Nanobody variants against molybdenum cofactor biosynthesis protein D

The target is molybdenum cofactor biosynthesis protein D from Methanomicrobiales.

Target sequence: MQIRVRAFARLREAIGGDLTLEVPRGATMAGLLAAVGEVSGEAHKALFGKNGELQGYVILMHNGRRVRRAEVETLALADGDEVALFPPVAGG

Starting nanobody, numbered sequentially along the chain: QLQLVESGGGLVQAGGSMRLSCAASRNIINYNVGWHRQAPGKQRELVAKIVGGILIYADSVKGRFTISRDNTKNTVYLQMNSLKVEDTAVYYCAAYSKATGEEYWGQGTQVTVSS

Modelled complex:
Amino acid sequence: MQIRVRAFARLREAIGGDLTLEVPRGATMAGLLAAVGEVSGEAHKALFGKNGELQGYVILMHNGRRVRRAEVETLALADGDEVALFPPVAGG
Amino acid sequence: QLQLVESGGGLVQAGGSMRLSCAASRNIINYNVGWHRQAPGKQRELVAKIVGGILIYADSVKGRFTISRDNTKNTVYLQMNSLKVEDTAVYYCAAYSKATGEEYWGQGTQVTVSS
């Protein structure tokens, strides 16, 4: 199934733009984010802390709705879903 | 030491197809493998990558390019369809081991798309 990933501001620089991922059926948001983090060392550092947990400052949207961190491990994805990644503060 | 050798590049007309191959000197099953490209005067960019069972594509090639691999042959492929002049670049095969942090690159193969 195909998932579109859009990244914004400095997360876009780290991830390298918009991506399309082909993931197995039953994939979760956690699995998707892990794969996006494997795009590069910069992408991994931007998304995950030293303990492997999603950085607390990442704002995660699924089809236009904000995803809480507690939902990441269990939120199932569907074909054609859009995931958006935002930083907490733009610019600087 | 892992060696990667790209092949299959060349000249093709716009709208055409081409398949790139990347032969690895040893087993690559535990590597994240993929393709990047660099056009003249531009930064190298991700084209496609395999991470476990997940395929990742830059939006610019989605629906036109397909990455695959054959672990029995230690080979990674990039099938490129509906080629455009803007796809003209040197294409590099890359492999990354999360376990060791090692990153390997091929020398690249030129793809030229003529209008």
């Amino acid at each position: 199934m195909q998932i579109r990933v859009r990244a914004f501001a400095r997360l876009r620089e780290a991830i390298g733009g918009d991506l399309t991922l082909e993931v197995p059926r039953g994939a979760t948001m956690a699995g998707l984010l892990a794969a996006v983090g494997e795009v590069s060392g910069e992408a991994h550092k931007a998304l995950f802390g030293k303990n492997g947990e999603l950085q607390g400052y990442v704002i995660l949207m699924h089809n236009g709705r904000r995803v809480r961190r507690a939902e990441v491990e269990t939120l199932a994805l569907a074909d054609g879903d859009e995931v958006a990644l935002f930083p907490p503060v733009a610019g600087g | 030491q892992l060696q990667l050798v790209e092949s299959g590049g060349g000249l093709v007309q716009a709208g055409g197809s081409m398949r790139l191959s990347c032969a690895a000197s040893r087993n690559i099953i535990n590597y994240n493998v993929g393709w990047h490209r660099q056009a003249p005067g531009k930064q190298r960019e991700l084209v496609a990558k395999i991470v476990g069972g997940i395929l990742i594509y830059a939006d610019s090639v989605k629906g036109r390019f397909t990455i695959s691999r054959d672990n029995t042959k230690n080979t990674v492929y990039l099938q490129m369809n509906s080629l455009k002049v803007e796809d003209t670049a040197v294409y590099y095969c890359a492999a990354y081991s999360k376990a060791t942090g090692e990153e390997y690159w091929g020398q690249g193969t030129q793809v030229t798309v003529s209008s």

All structures and changes in binding here come from computation, not from experiment.

1. Problem: The starting nanobody is the first parent, the design to beat. What does L55Q in its CDR2 do? Solution: The modelled interaction gets weaker. Like leucine, glutamine rests against target E22 and forms a backbone hydrogen bond with it, so the contacts do not explain the loss. The parent stays, as it does whenever an edit brings no gain.

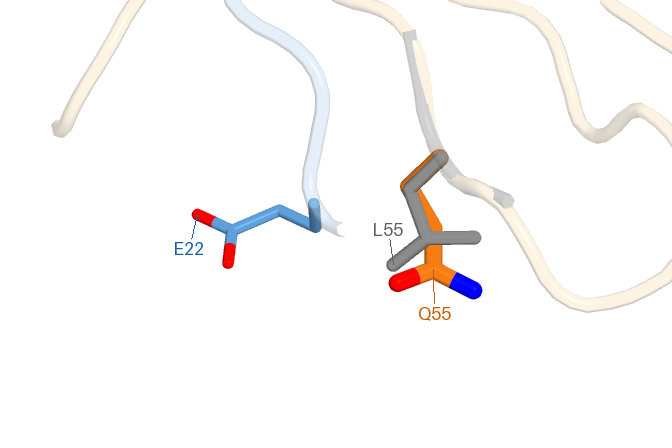
L55Q beside target E22, with the old side chain gray, the new one orange and the target blue. These views use one predicted model apiece and draw its polar contacts as dashes; the discussion ignores those that don't recur across predictions.

2. Problem: How does G53T in CDR2 compare with the parent? Solution: Predicted affinity is about the same. Threonine, like glycine, only grazes target E22 and P24, so its extra atoms find little to engage.

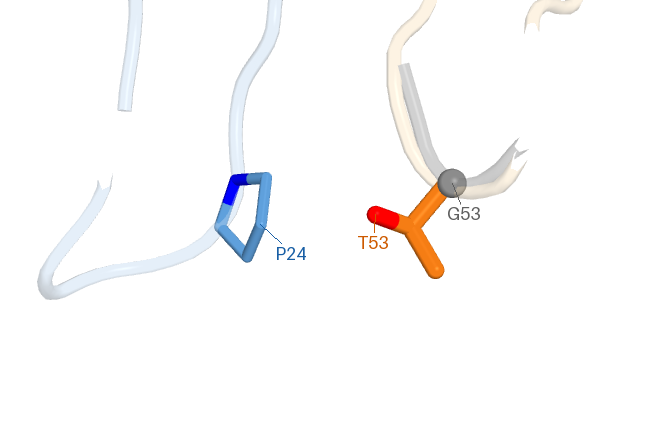
G53T near target P24.

3. Problem: What follows from I56Q in CDR2? Solution: This design is predicted to bind far more weakly. Isoleucine lies against target L19, L21, A35 and V39, a hydrophobic patch where a strand meets a helix. The variant cannot be placed reliably on the target, but burying a polar amide there would probably be costly.

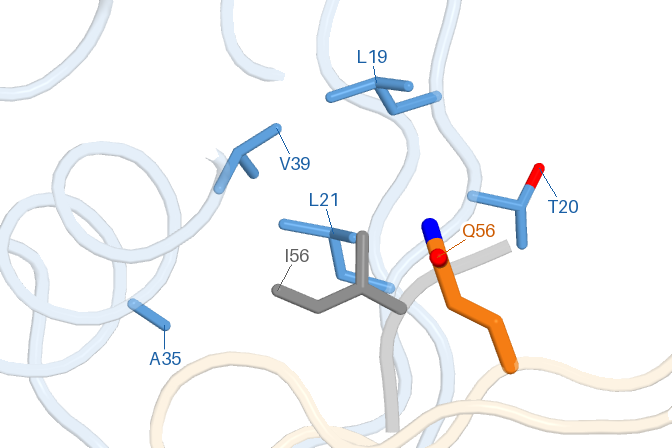
I56Q with target L19, T20, L21, A35 and V39.

4. Problem: What happens when V51Y puts an aromatic ring in CDR2? Solution: Predicted affinity is lower. Valine touches E38 on the target helix, and tyrosine reaches A35 as well. However, binder K98 loses its packing and salt bridge with E38, which suggests that the ring crowds this part of the interface.

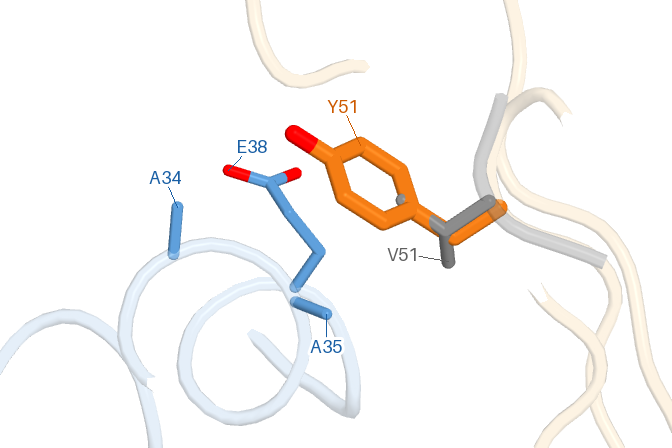
V51Y with target A34, A35 and E38.

5. Problem: How does the nanobody respond to Y57D in CDR2? Solution: The edit is predicted to be severely damaging. Tyrosine pairs its backbone with target T20 and leans on target E22. No dependable binding geometry emerges for aspartate, which may be repelled by E22 and is generally poor at supporting a strand.

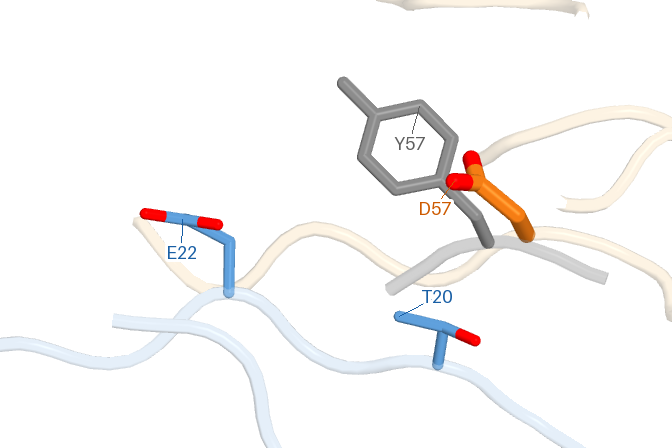
Y57D with target T20 and E22.

6. Problem: What does adding a methyl group through G53A do? Solution: The modelled interaction gets stronger, and this design becomes the parent. Alanine still only brushes target E22 and P24, so no new contact accounts for the gain. It may steady CDR2 in a way that the larger, branched threonine does not.

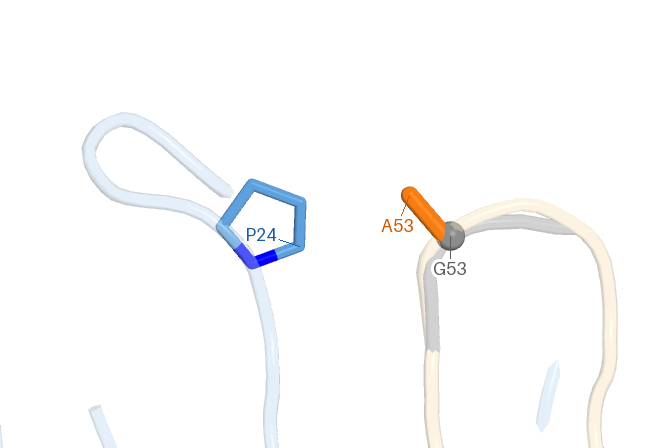
G53A near target P24.

7. Problem: How does L55F fare on this parent? Solution: It is predicted to be tolerated, with no clear gain. The backbone hydrogen bond to target E22 survives, although packing against that residue is lost. Taken with L55Q, this suggests that nonpolar character matters more here than that particular contact.

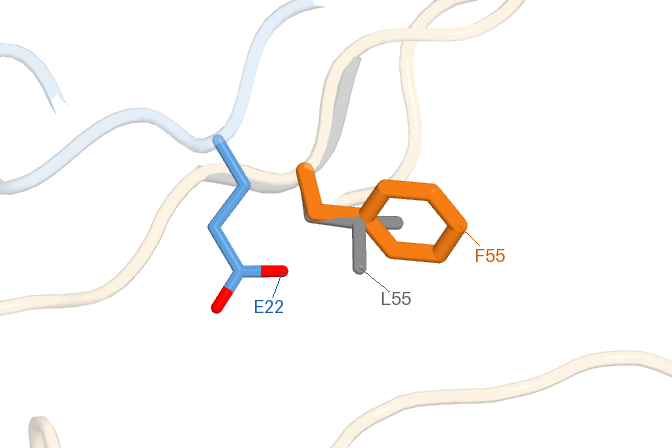
L55F beside target E22.

8. Problem: What comes of I54L, a swap between isomers in CDR2? Solution: Predicted affinity is much lower. Isoleucine fits against target L21, V23 and A35, whereas leucine meets V23 and P24. Binder Y57 also loses its packing on target E22, and new contacts from binder K49 and D59 do not compensate. The site seems to select for a shape that spans strand and helix.

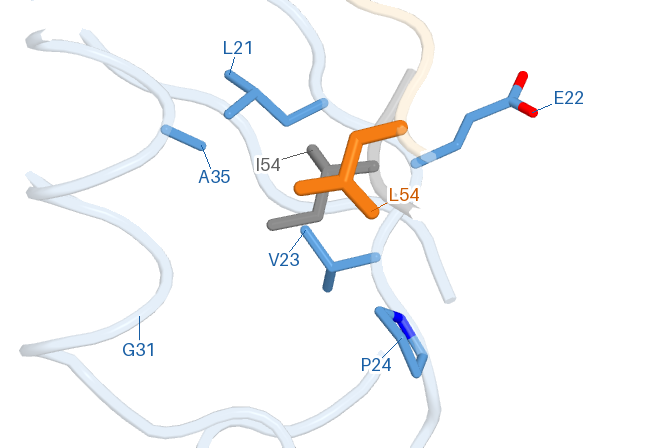
I54L with target L21, V23, P24 and A35.

9. Problem: What is the effect of N32K in CDR1? Solution: The modelled interaction is essentially unchanged. Lysine replaces a hydrogen bond to target E38 with packing and a salt bridge. Meanwhile, binder K98 loses its own salt bridge to E38, and binder K49 its hydrogen bond to the target V39 backbone. The gains and losses appear to cancel.

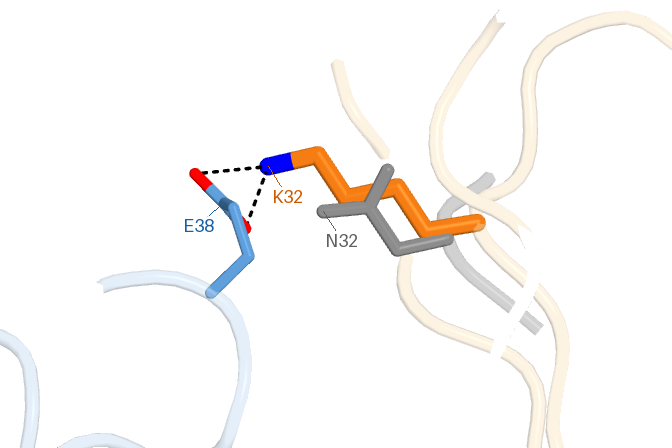
N32K beside target E38.

10. Problem: How does V51Y behave now that the parent carries A53? Solution: The design is again predicted to bind more weakly. Tyrosine extends the contact from target E38 to A34 and A35, but the salt bridge between binder K98 and E38 breaks once more. Extra packing seems not to repay the disturbance.

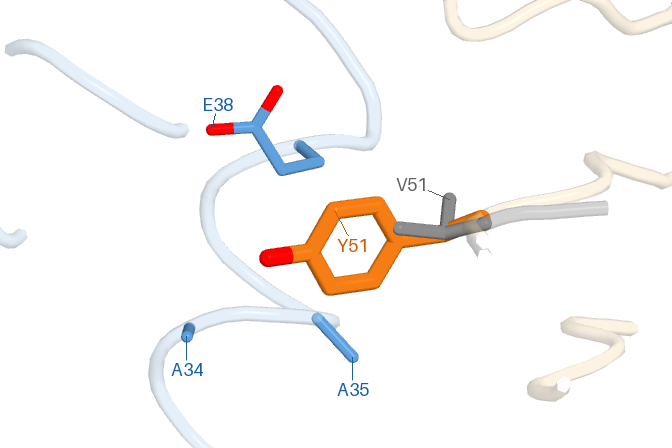
V51Y with target A34, A35 and E38.

11. Problem: What does I56M do at the target's hydrophobic patch? Solution: The modelled interaction weakens. Methionine keeps contact with target L21, A35 and V39 but lets go of L19. Being nonpolar is apparently not enough, and the compact, branched isoleucine probably fits better than a flexible chain.

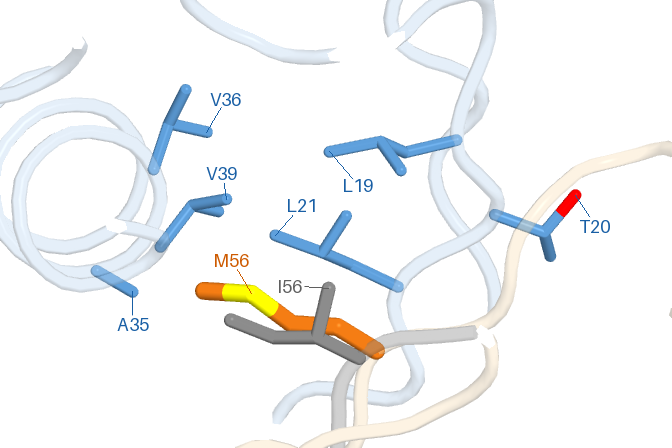
I56M with target L19, L21, A35 and V39.

12. Problem: What happens when V51D brings a charge into CDR2? Solution: The edit is predicted to be damaging. Aspartate touches target A35 as well as E38, but its negative charge sits close to that of E38, and repulsion is a likely cost. Binder L46, K49 and D59 gain packing elsewhere, while binder Y57 loses its contact with target E22.

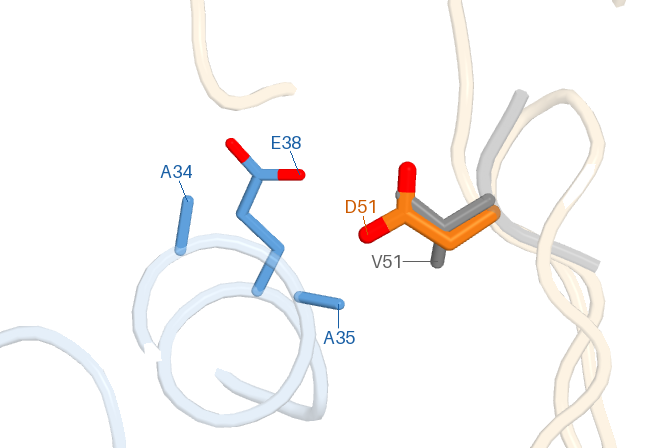
V51D with target A34, A35 and E38.

13. Problem: How does E103D, which shortens an acidic side chain in CDR3, compare? Solution: Predicted affinity is higher, and E103D joins G53A in the parent. Glutamate has no lasting contact, whereas aspartate sits against target S40 and hydrogen bonds to the backbone of G41, plausibly anchoring CDR3. The wider interface shifts too. Binder Q43 and L46 gain contacts with target E13 and G16, respectively, and binder N32 moves its hydrogen bond to the target E38 backbone. Binder I56 and Y57 lose their packing on target V39 and E22.

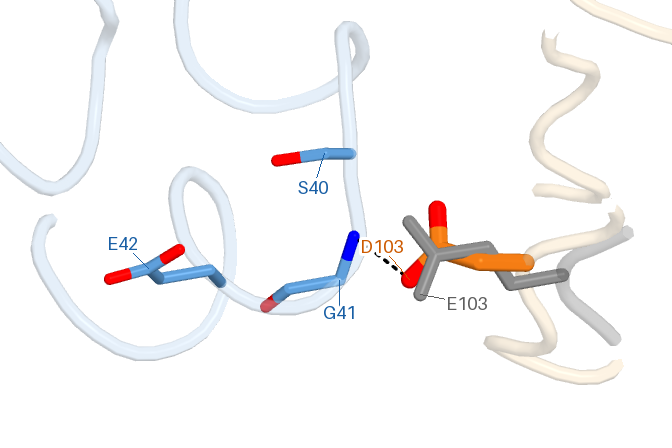
E103D with target S40, G41 and E42, the old binder superimposed on the new pose.

14. Problem: What results from Y96H in CDR3? Solution: This design is predicted to bind more weakly. Tyrosine covers target E38, V39, S40 and G41, while histidine merely skims E38. The recent contacts of binder Q43 and L46 also vanish, although binder N32, K49 and I56 recover earlier ones. The smaller, more polar ring probably cannot cover this surface.

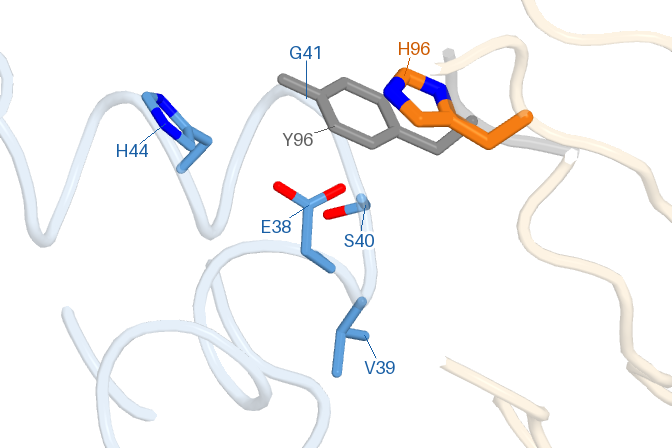
Y96H with target E38, V39, S40, G41 and H44.

15. Problem: Where does I56T stand relative to the parent? Solution: Its predicted affinity is lower. Threonine touches target L19 and L21, just as isoleucine does in this parent, so the contact partners give no explanation. It keeps the branching, but its smaller size and hydroxyl group probably suit these leucines less well.

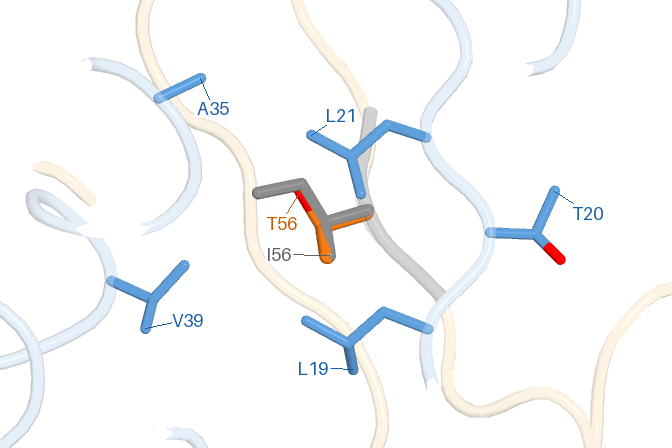
I56T with target L19, T20, L21, A35 and V39.

16. Problem: What does L55N do in CDR2? Solution: The modelled interaction gets weaker. Asparagine retains the backbone hydrogen bond with target E22 but not the packing, and binder N32 regains a hydrogen bond to target E38. Phenylalanine sheds the same packing without penalty, so polarity, shared with glutamine, is the likelier cause.

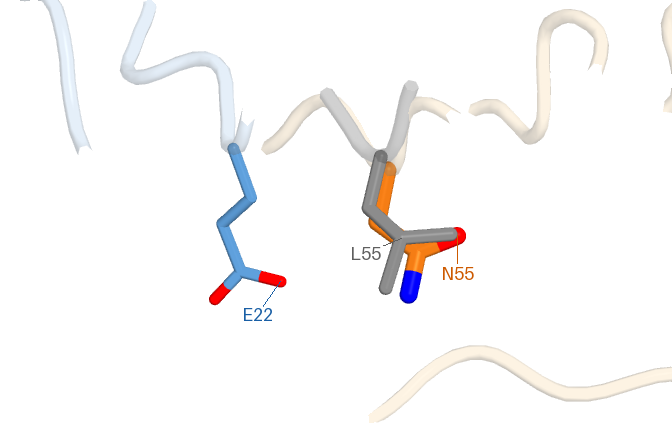
L55N beside target E22.

17. Problem: How does the design fare with I54K in CDR2? Solution: It is predicted to bind far more weakly. Lysine reaches target V23 and A35 but, like leucine, misses L21, and its charge is probably unwelcome among these nonpolar residues. Binder D59 also loses a salt bridge to target R4, and binder D103 its packing against target S40.

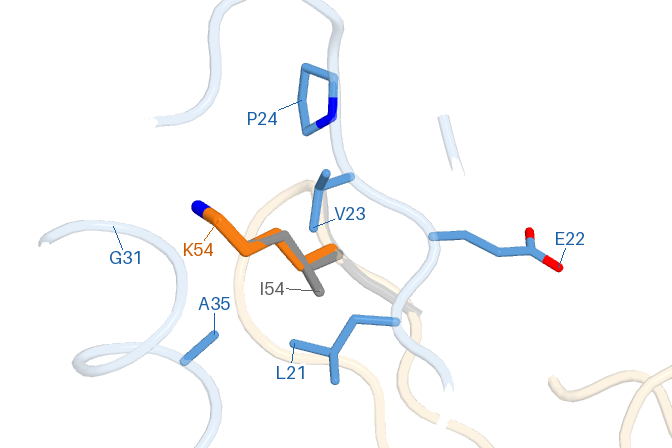
I54K with target L21, V23, P24 and A35.

18. Problem: What happens when N32A removes an amide from CDR1? Solution: The design is predicted to bind more tightly and becomes the parent. Alanine nestles against target E38 instead of hydrogen bonding to its backbone. Binder Y96 gains contact with target H44, while binder Q43 and L46 release target E13 and G16. A small side chain may let the loops settle more closely on the target.

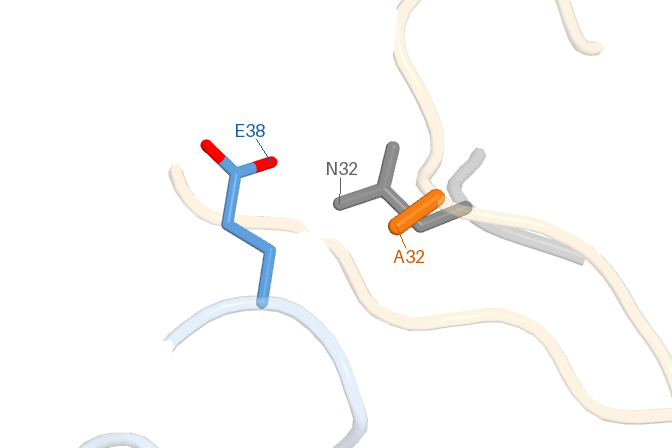
N32A beside target E38.

19. Problem: What does Y57F, which removes a hydroxyl from CDR2, change? Solution: Predicted affinity stays about level, and the parent is retained. The backbone hydrogen bond with target T20 persists, and binder K62 gains a hydrogen bond to target Q2. Alongside Y57D, this suggests that the ring matters and the hydroxyl is dispensable.

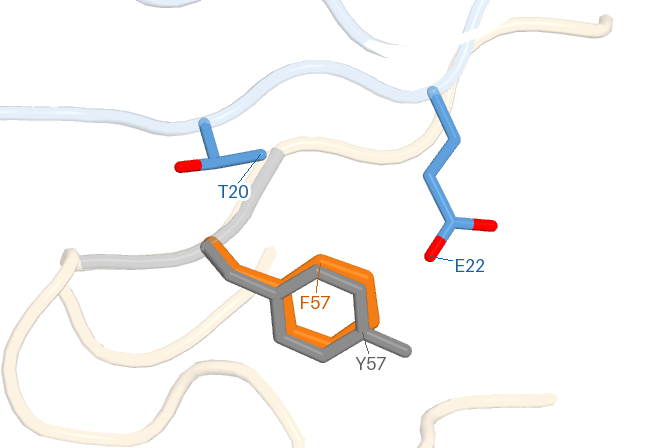
Y57F with target T20 and E22.

The best overall is design 18, which carries N32A+G53A+E103D. Its interface is modelled with confidence, and its predicted affinity is much higher than that of the starting nanobody.

Final sequence: QLQLVESGGGLVQAGGSMRLSCAASRNIINYAVGWHRQAPGKQRELVAKIVGAILIYADSVKGRFTISRDNTKNTVYLQMNSLKVEDTAVYYCAAYSKATGEDYWGQGTQVTVSS

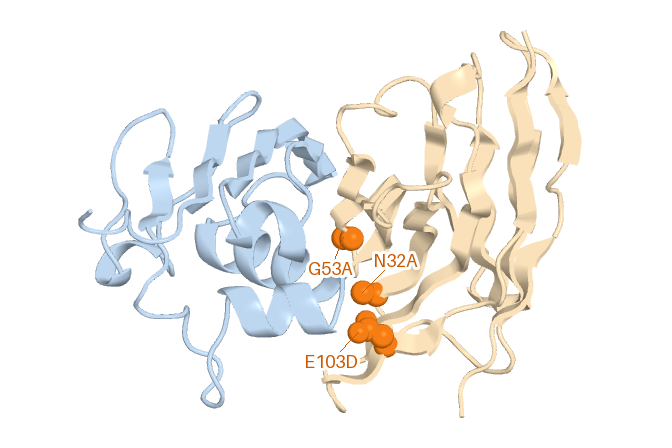
The final complex, with the target pale blue, the binder pale orange and the side chains changed by N32A+G53A+E103D as orange spheres.

The predictions favor a binder that pairs with the edge of the target strand, using the backbones of L55, Y57 and D59 against target E22, T20 and D18. Binder I54 and I56 fill the hydrophobic surface between that strand and the helix, and isoleucine is preferred over every alternative tried at both. Position 55 does best with a nonpolar side chain and position 57 with an aromatic one.

Around target E38, the models favor compact, uncharged binder residues, A32 and V51, with K49 and K98 contacting the same helix. In CDR3 they favor the broad ring of Y96 and the short acidic side chain of D103, both against target S40 and G41. Alanine suits binder position 53 at the rim.

The changes to avoid, according to the predictions, are polar side chains at binder positions 54 to 56, differently shaped nonpolar ones at 54 or 56, aspartate at 51 or 57, a bulky ring at 51 and histidine at 96.